# Designing a minibinder around an exposed phenylalanine

A phenylalanine juts from a helix of our target, a response regulator receiver protein from Rhodobacterales. Aspartates lie to one side of it, basic residues to the other, and a proline-bearing loop runs nearby.

Target sequence: MTTSSPRILLIDDCDADRYFFKRNLRKLDPEARLIEFAYADEALEYLKTPGKAPVDFIFVDIDMPRLNGFQFADVYHSLYPELKGHARLFVCSSSIDPTHRQRTEDHPDIDGFYEKPLSRDALNEIL

The starting minibinder, 67 residues long: NSNLTPGQYDEWLRAVAKSAAKMLSLKGVYRPEETVKDLVKELAPGVDPDDIDQIIRLKKETVKRLQ

Structure prediction before any mutation:
Amino acid sequence: MTTSSPRILLIDDCDADRYFFKRNLRKLDPEARLIEFAYADEALEYLKTPGKAPVDFIFVDIDMPRLNGFQFADVYHSLYPELKGHARLFVCSSSIDPTHRQRTEDHPDIDGFYEKPLSRDALNEIL
Amino acid sequence: NSNLTPGQYDEWLRAVAKSAAKMLSLKGVYRPEETVKDLVKELAPGVDPDDIDQIIRLKKETVKRLQ
Repeated sequence: MTTSSPRILLIDDCDADRYFFKRNLRKLDPEARLIEFAYADEALEYLKTPGKAPVDFIFVDIDMPRLNGFQFADVYHSLYPELKGHARLFVCSSSIDPTHRQRTEDHPDIDGFYEKPLSRDALNEIL
Repeated sequence: NSNLTPGQYDEWLRAVAKSAAKMLSLKGVYRPEETVKDLVKELAPGVDPDDIDQIIRLKKETVKRLQ
């Protein structure tokens, strides 16, 4: 069992959906550290920052302006391993679309696909 | 029976409505946020704002009735 609370990166342009994620997270682990971005490109710049604290989990929404969640995952895949560390990447969607699920299954760096908001059981299973 | 003030409860209703409205729009269904919020407010009694699973069910029912 881990001895420290996770560091989580949440990438979602919808403030309401980030609000629900945060409330759910706080009930599960009040000490979890949440880093939020509305845009995938800004999150990628953060991930490229030398010396940043390791990220344990990344949750990225599919339907975002600028870079969508799959475009994020493609750029993330190309990052040097030391920048990715041990982070696990989850793609989130407002609806279950079979084509989106298939794309996540085909992507080498995507560790899972979930409908938003993540259920208590889903978040508990991941963390 | 949550710890939300009336203003915080209104903010919560609006968040559910905004989330549901985004889901509808991705399905090609447009509803004004206030229309969605009115329905959320009607369906919300008995929903615990701190129980994500109940919120998911509320959002899904709202979307079902408006699509």

Every structure and binding effect here comes from computation, not experiment. Each design makes one mutation in the incumbent, the best binder so far.

## The rim and the aromatic patch

Problem: Binder Leu26, on helix 1, rests against target Asp63. What does L26R do?

Solution: The calculation disfavors it. Arginine forms a salt bridge with Asp63 and a hydrogen bond to its backbone, but these may not repay the cost of ordering a long, well-hydrated side chain.

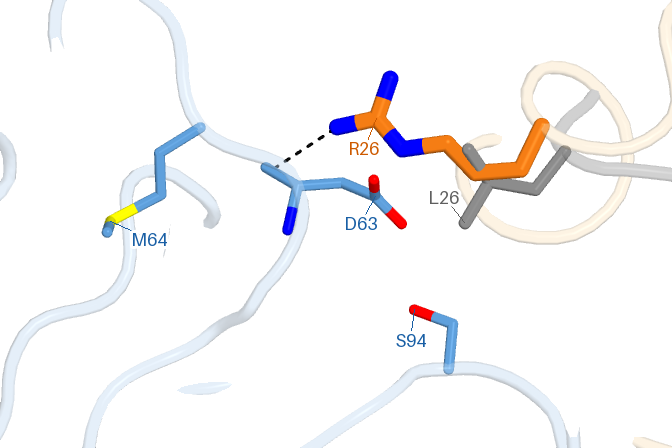
L26R beside target Asp63, Met64 and Ser94, with the old side chain gray, the new one orange and target residues blue. Only one of the repeated predictions is pictured each time, with dashes for its possible hydrogen bonds; the text follows the consensus of the predictions, so the two can differ.

Problem: Pro45 lies in a binder loop, without lasting target contact. How does P45V fare?

Solution: It is favored and becomes the incumbent. Valine also stays off the target, while binder Asp50 gains a salt bridge to target Lys27 and binder Ile52 leaves target Arg120. Removing proline may let the loop settle differently.

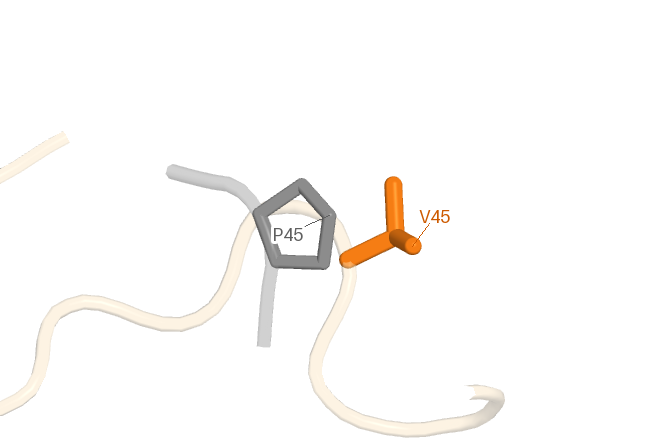
P45V, with no target residue near enough to draw.

Problem: Binder Ala15, on helix 1, nestles among target Ala16, Tyr19 and Phe20. What happens with A15E?

Solution: This design is disfavored. Glutamate keeps those neighbors, and packing increases elsewhere, but its negative charge sits near target Asp15 and is probably repelled.

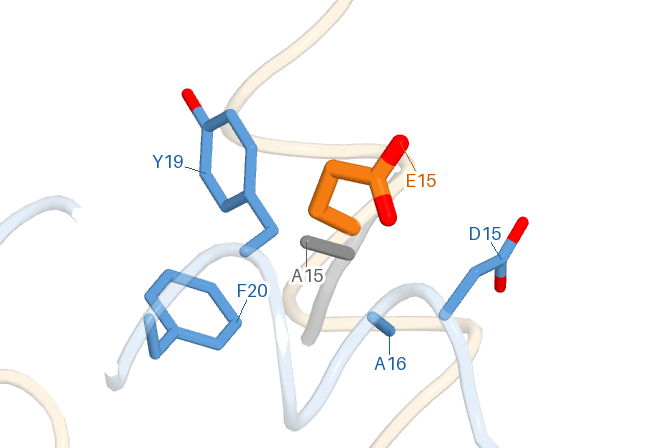
A15E among target Asp15, Ala16, Tyr19 and Phe20.

## Helix 3 and the binder's loops

Problem: Binder Ile52, on helix 3, touches target Pro117 and Ser119. What comes of I52N?

Solution: It is strongly disfavored. No reliable bound arrangement emerges for this sequence, so there are no contacts to explain why.

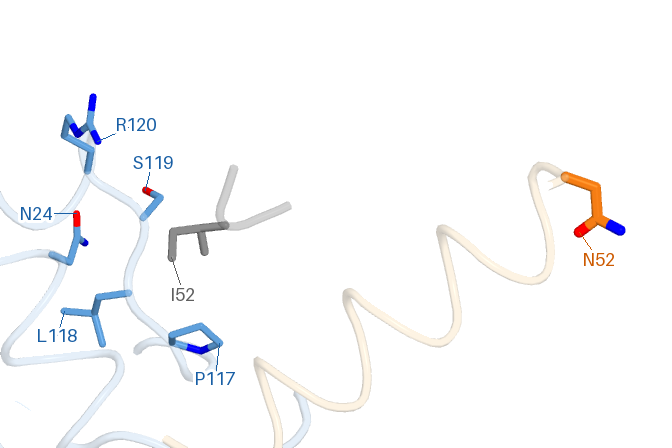
I52N overlaid on the earlier pose, near target Asn24 and Pro117 through Arg120.

Problem: Binder Arg31, a loop residue, has no consistent partner on the target. Does R31V matter?

Solution: The calculation disfavors it. Valine finds no partner either, and although binder Ile52 regains target Arg120, the contacts leave the result unexplained.

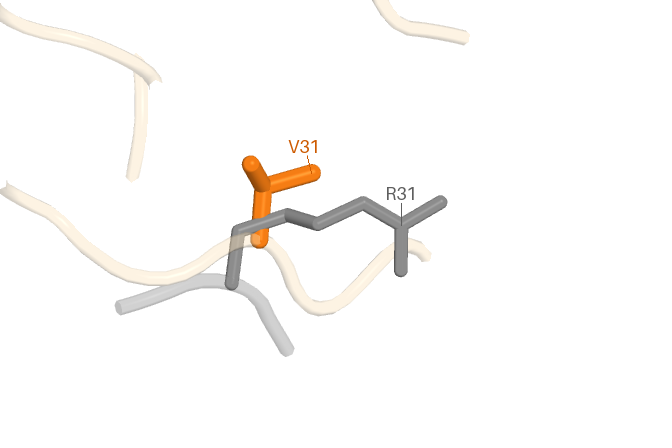
R31V, with no target residue in range.

Problem: Binder Ile52 still lies against target Pro117 and Ser119. How about I52S?

Solution: Serine is heavily disfavored. The binder cannot be placed with confidence, leaving the cause open.

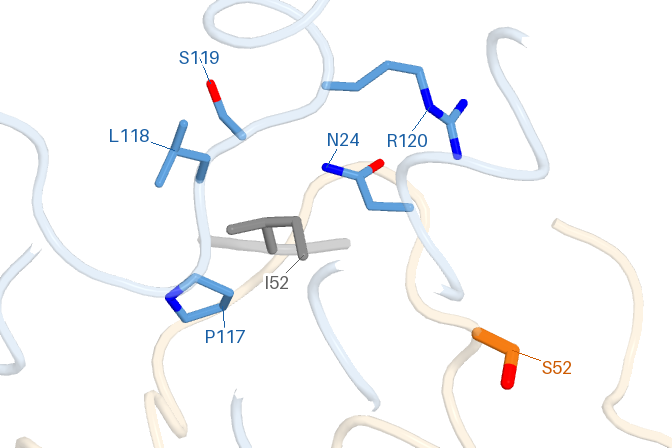
I52S overlaid on the earlier pose, near target Asn24 and Pro117 through Arg120.

## Along the target's phenylalanine helix

Problem: Binder Ile55, on helix 3, leans on target Phe20. What does I55W bring?

Solution: The design is strongly disfavored. Tryptophan reaches target Pro117 as well as Phe20, but binder Ala15 loses target Ala16. The large ring may nudge helix 1 out of position.

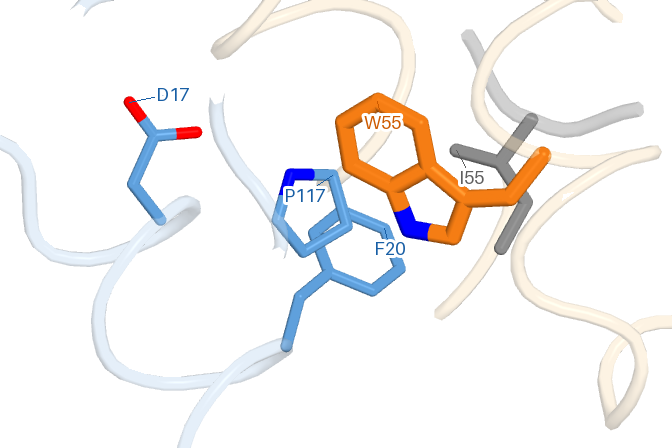
I55W with target Asp17, Phe20 and Pro117.

Problem: Binder Asp50, in a loop, forms salt bridges with target Arg23 and Lys27. What follows from D50Q?

Solution: It is disfavored. Glutamine touches target Lys27 and makes a backbone hydrogen bond with it, but the salt bridges vanish. This basic patch likely prefers a negative partner.

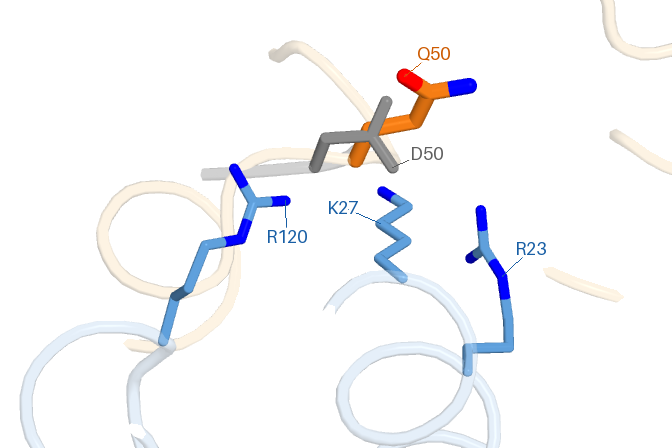
D50Q near target Arg23, Lys27 and Arg120.

Problem: Binder Ser19, on helix 1, hydrogen-bonds to target Asp17. How does S19N compare?

Solution: The calculation disfavors it by a wide margin. The bond survives and contacts form at target Arg120, but binder Lys22 loses target Asp13 and Asp63, and binder Leu26 also leaves Asp63. The longer side chain seems to tip the binder away from the acidic loops.

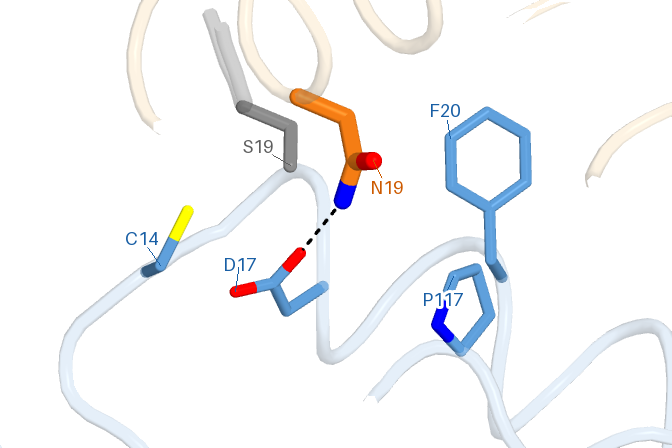
S19N with target Cys14, Asp17, Phe20 and Pro117.

Problem: Binder Ile55 meets target Phe20 with an aliphatic side chain. What about I55F?

Solution: It is sharply disfavored. Like tryptophan, phenylalanine adds target Pro117 while binder Ala15 parts from target Ala16, suggesting too little room for an aromatic ring.

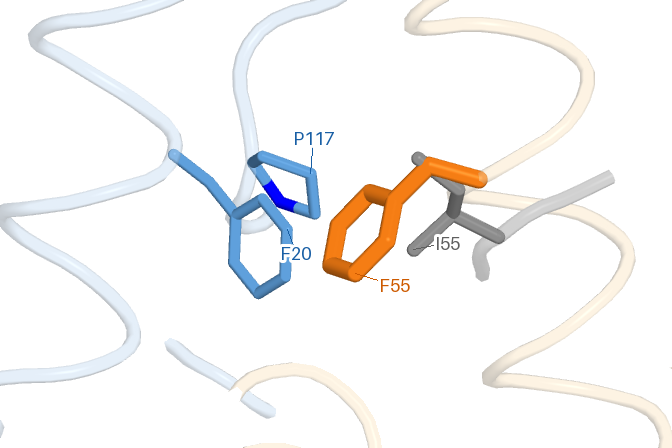
I55F against target Phe20 and Pro117.

Problem: Binder Ala15 offers a methyl group to target Ala16, Tyr19 and Phe20. What does A15I change?

Solution: This design is strongly disfavored. Isoleucine touches the same residues, but binder Lys22 loses its hydrogen bond to the backbone of target Asp63. Taken with glutamate, this suggests that the spot suits a small side chain.

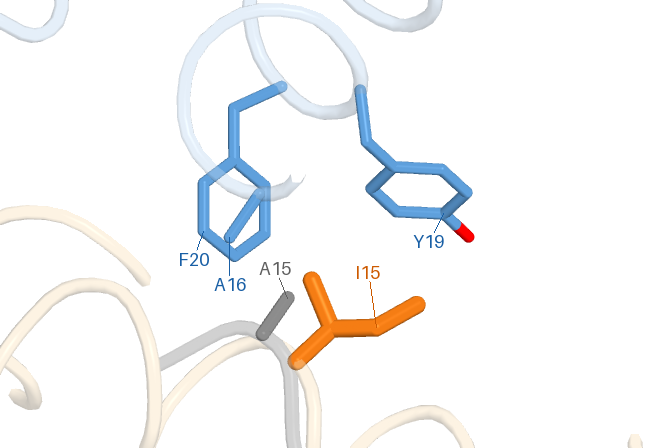
A15I among target Ala16, Tyr19 and Phe20.

## An outer binder loop and the target's proline loop

Problem: Binder Pro32 occupies a loop with no sustained target contact. What is the effect of P32S?

Solution: The calculation favors it, and the new incumbent carries both P45V and P32S. Serine makes no lasting contact either, so the interface gives no explanation. Relief of loop strain is one possibility.

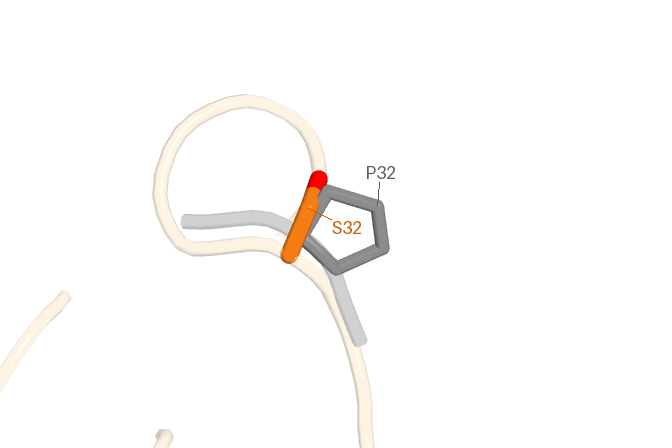
P32S, with no target residue close enough to show.

Problem: Binder Ile56, on helix 3, sits against target Pro117. Where does I56Y lead?

Solution: It is disfavored. Tyrosine keeps Pro117 and hydrogen-bonds to target Glu115, but the backbone of binder Pro49 loses its bond to target Arg23. Accommodating the ring may shift the binder.

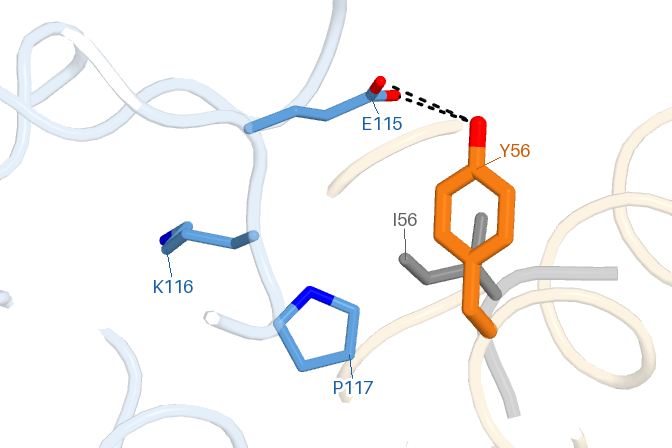
I56Y beside target Glu115, Lys116 and Pro117.

Problem: Binder Ile52 now touches target Asn24, Pro117, Leu118 and Ser119. How is I52L received?

Solution: It is heavily disfavored. Leucine loses Leu118 while retaining the rest. As the isomers are similarly hydrophobic, shape is the likelier cause.

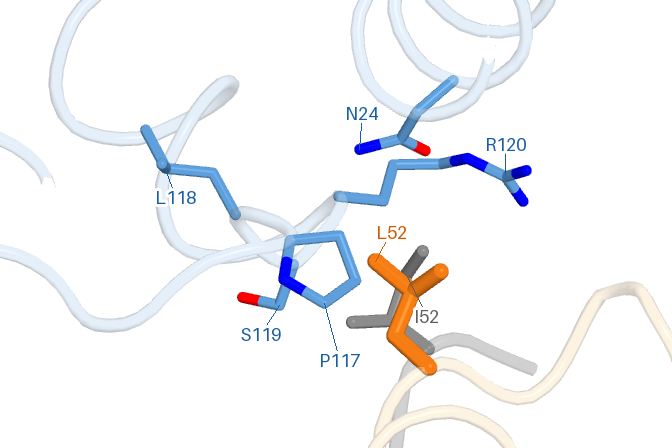
I52L near target Asn24 and Pro117 through Arg120.

## Facing target Arg23, Asp17 and Tyr19

Problem: Binder Leu4, in the opening loop, contacts target Arg23. What does L4F do?

Solution: The calculation is essentially indifferent, and the incumbent stays. Phenylalanine also lies against Arg23, apparently serving as well as leucine.

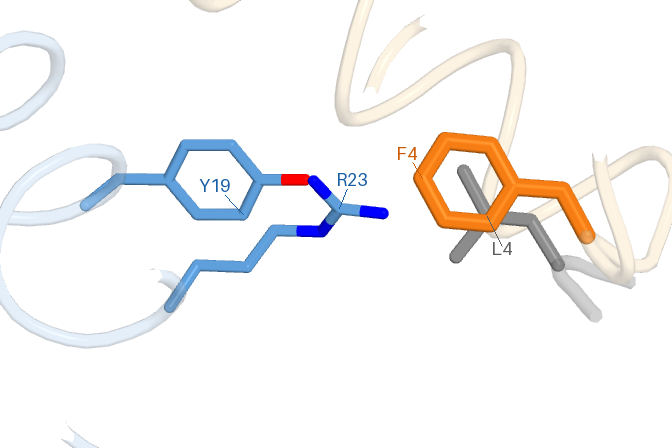
L4F with target Tyr19 and Arg23.

Problem: Binder Lys59, on helix 3, forms a salt bridge with target Asp17. What happens with K59L?

Solution: The design is strongly disfavored, and no dependable complex is predicted. Leucine cannot balance the aspartate's charge, which plausibly accounts for the loss.

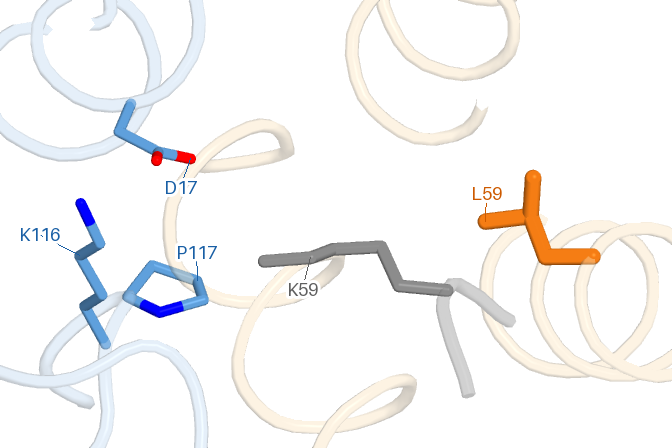
K59L overlaid on the earlier pose, near target Asp17, Lys116 and Pro117.

Problem: Binder Glu11, on helix 1, rests on target Tyr19. How does E11Q fare?

Solution: It comes out about even and is not kept. Glutamine preserves the contact, and binder Lys18 adds packing against target Asp15. Charge seems to matter little at position 11.

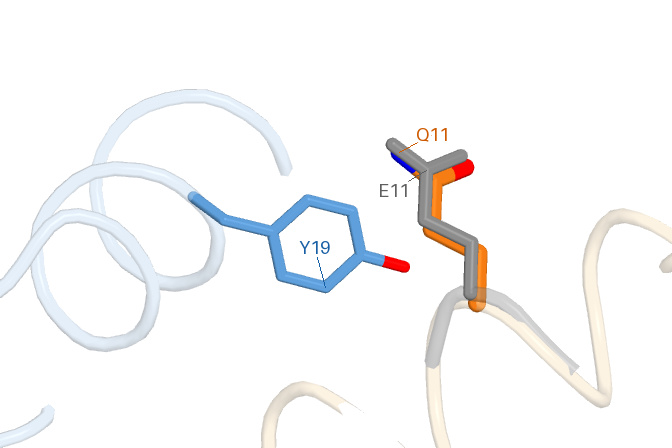
E11Q beside target Tyr19.

## Between target Asn24 and Pro117

Problem: Binder Ile52 contacts target Asn24, Pro117, Leu118 and Ser119. What does I52N do in the present incumbent?

Solution: This time it is favored and carried forward. Asparagine hydrogen-bonds to Asn24 and the backbone of Pro117, while touching Pro117 and Ser119. Its amide probably satisfies polar groups that isoleucine only covers. P32S alone separates this design from the earlier I52N design, so the outcome appears to depend on context, though the contacts do not show how.

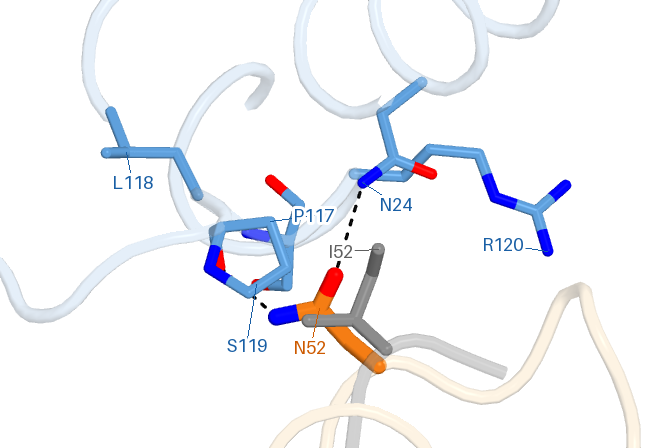
I52N near target Asn24 and Pro117 through Arg120.

Problem: Binder Asn52 bonds to target Asn24 and the Pro117 backbone. What comes of N52A?

Solution: It is neither clearly favored nor disfavored, so asparagine stays. Alanine still touches target Pro117 and Ser119, but the hydrogen bonds go, as does the one from binder Pro49 to target Arg23. A compact fit may count for more here than those bonds.

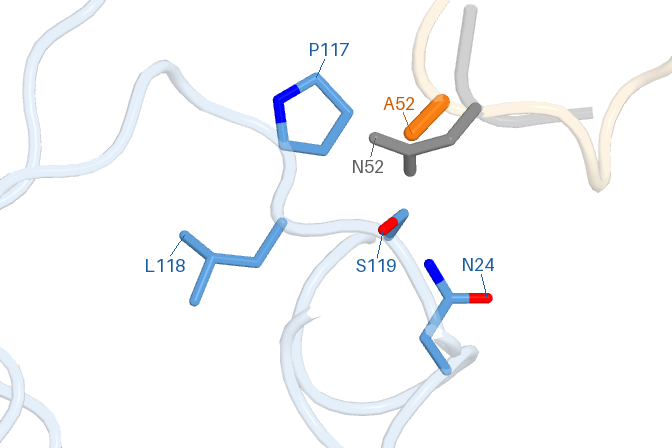
N52A with target Asn24, Pro117, Leu118 and Ser119.

## The whole interface

The best design combines P32S, P45V and I52N. The calculation strongly favors it over the start and predicts its interface with confidence.

Final sequence: NSNLTPGQYDEWLRAVAKSAAKMLSLKGVYRSEETVKDLVKELAVGVDPDDNDQIIRLKKETVKRLQ

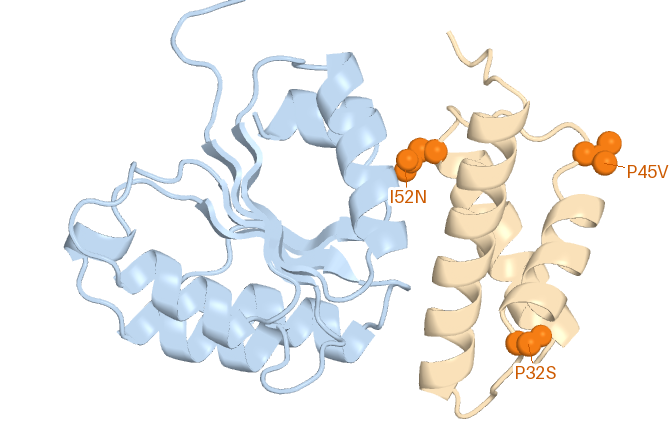
The final complex, with the target pale blue, the binder pale orange and the mutated side chains as orange spheres.

The predictions favor modest hydrophobic side chains around target Phe20 and Pro117: binder Ala15, Val16, Ile55 and Ile56. Larger residues at 15 and aromatic rings at 55 or 56 are disfavored, even when they add contacts.

Around that center, the modelled interface matches charges. Binder Lys59 and a small Ser19 serve target Asp17, while binder Asp50 pairs with target Arg23 and Lys27. Binder Lys18, Lys22 and Lys60 meet target Asp15, Asp13 and Glu115 respectively, though no mutation tests them.

Away from the target, the predictions favor serine and valine over the binder's prolines at 32 and 45. With both in place, position 52 accepts asparagine or alanine, but leucine is disfavored. The changes to avoid, by these calculations, are those that crowd the center or neutralize binder Asp50 or Lys59.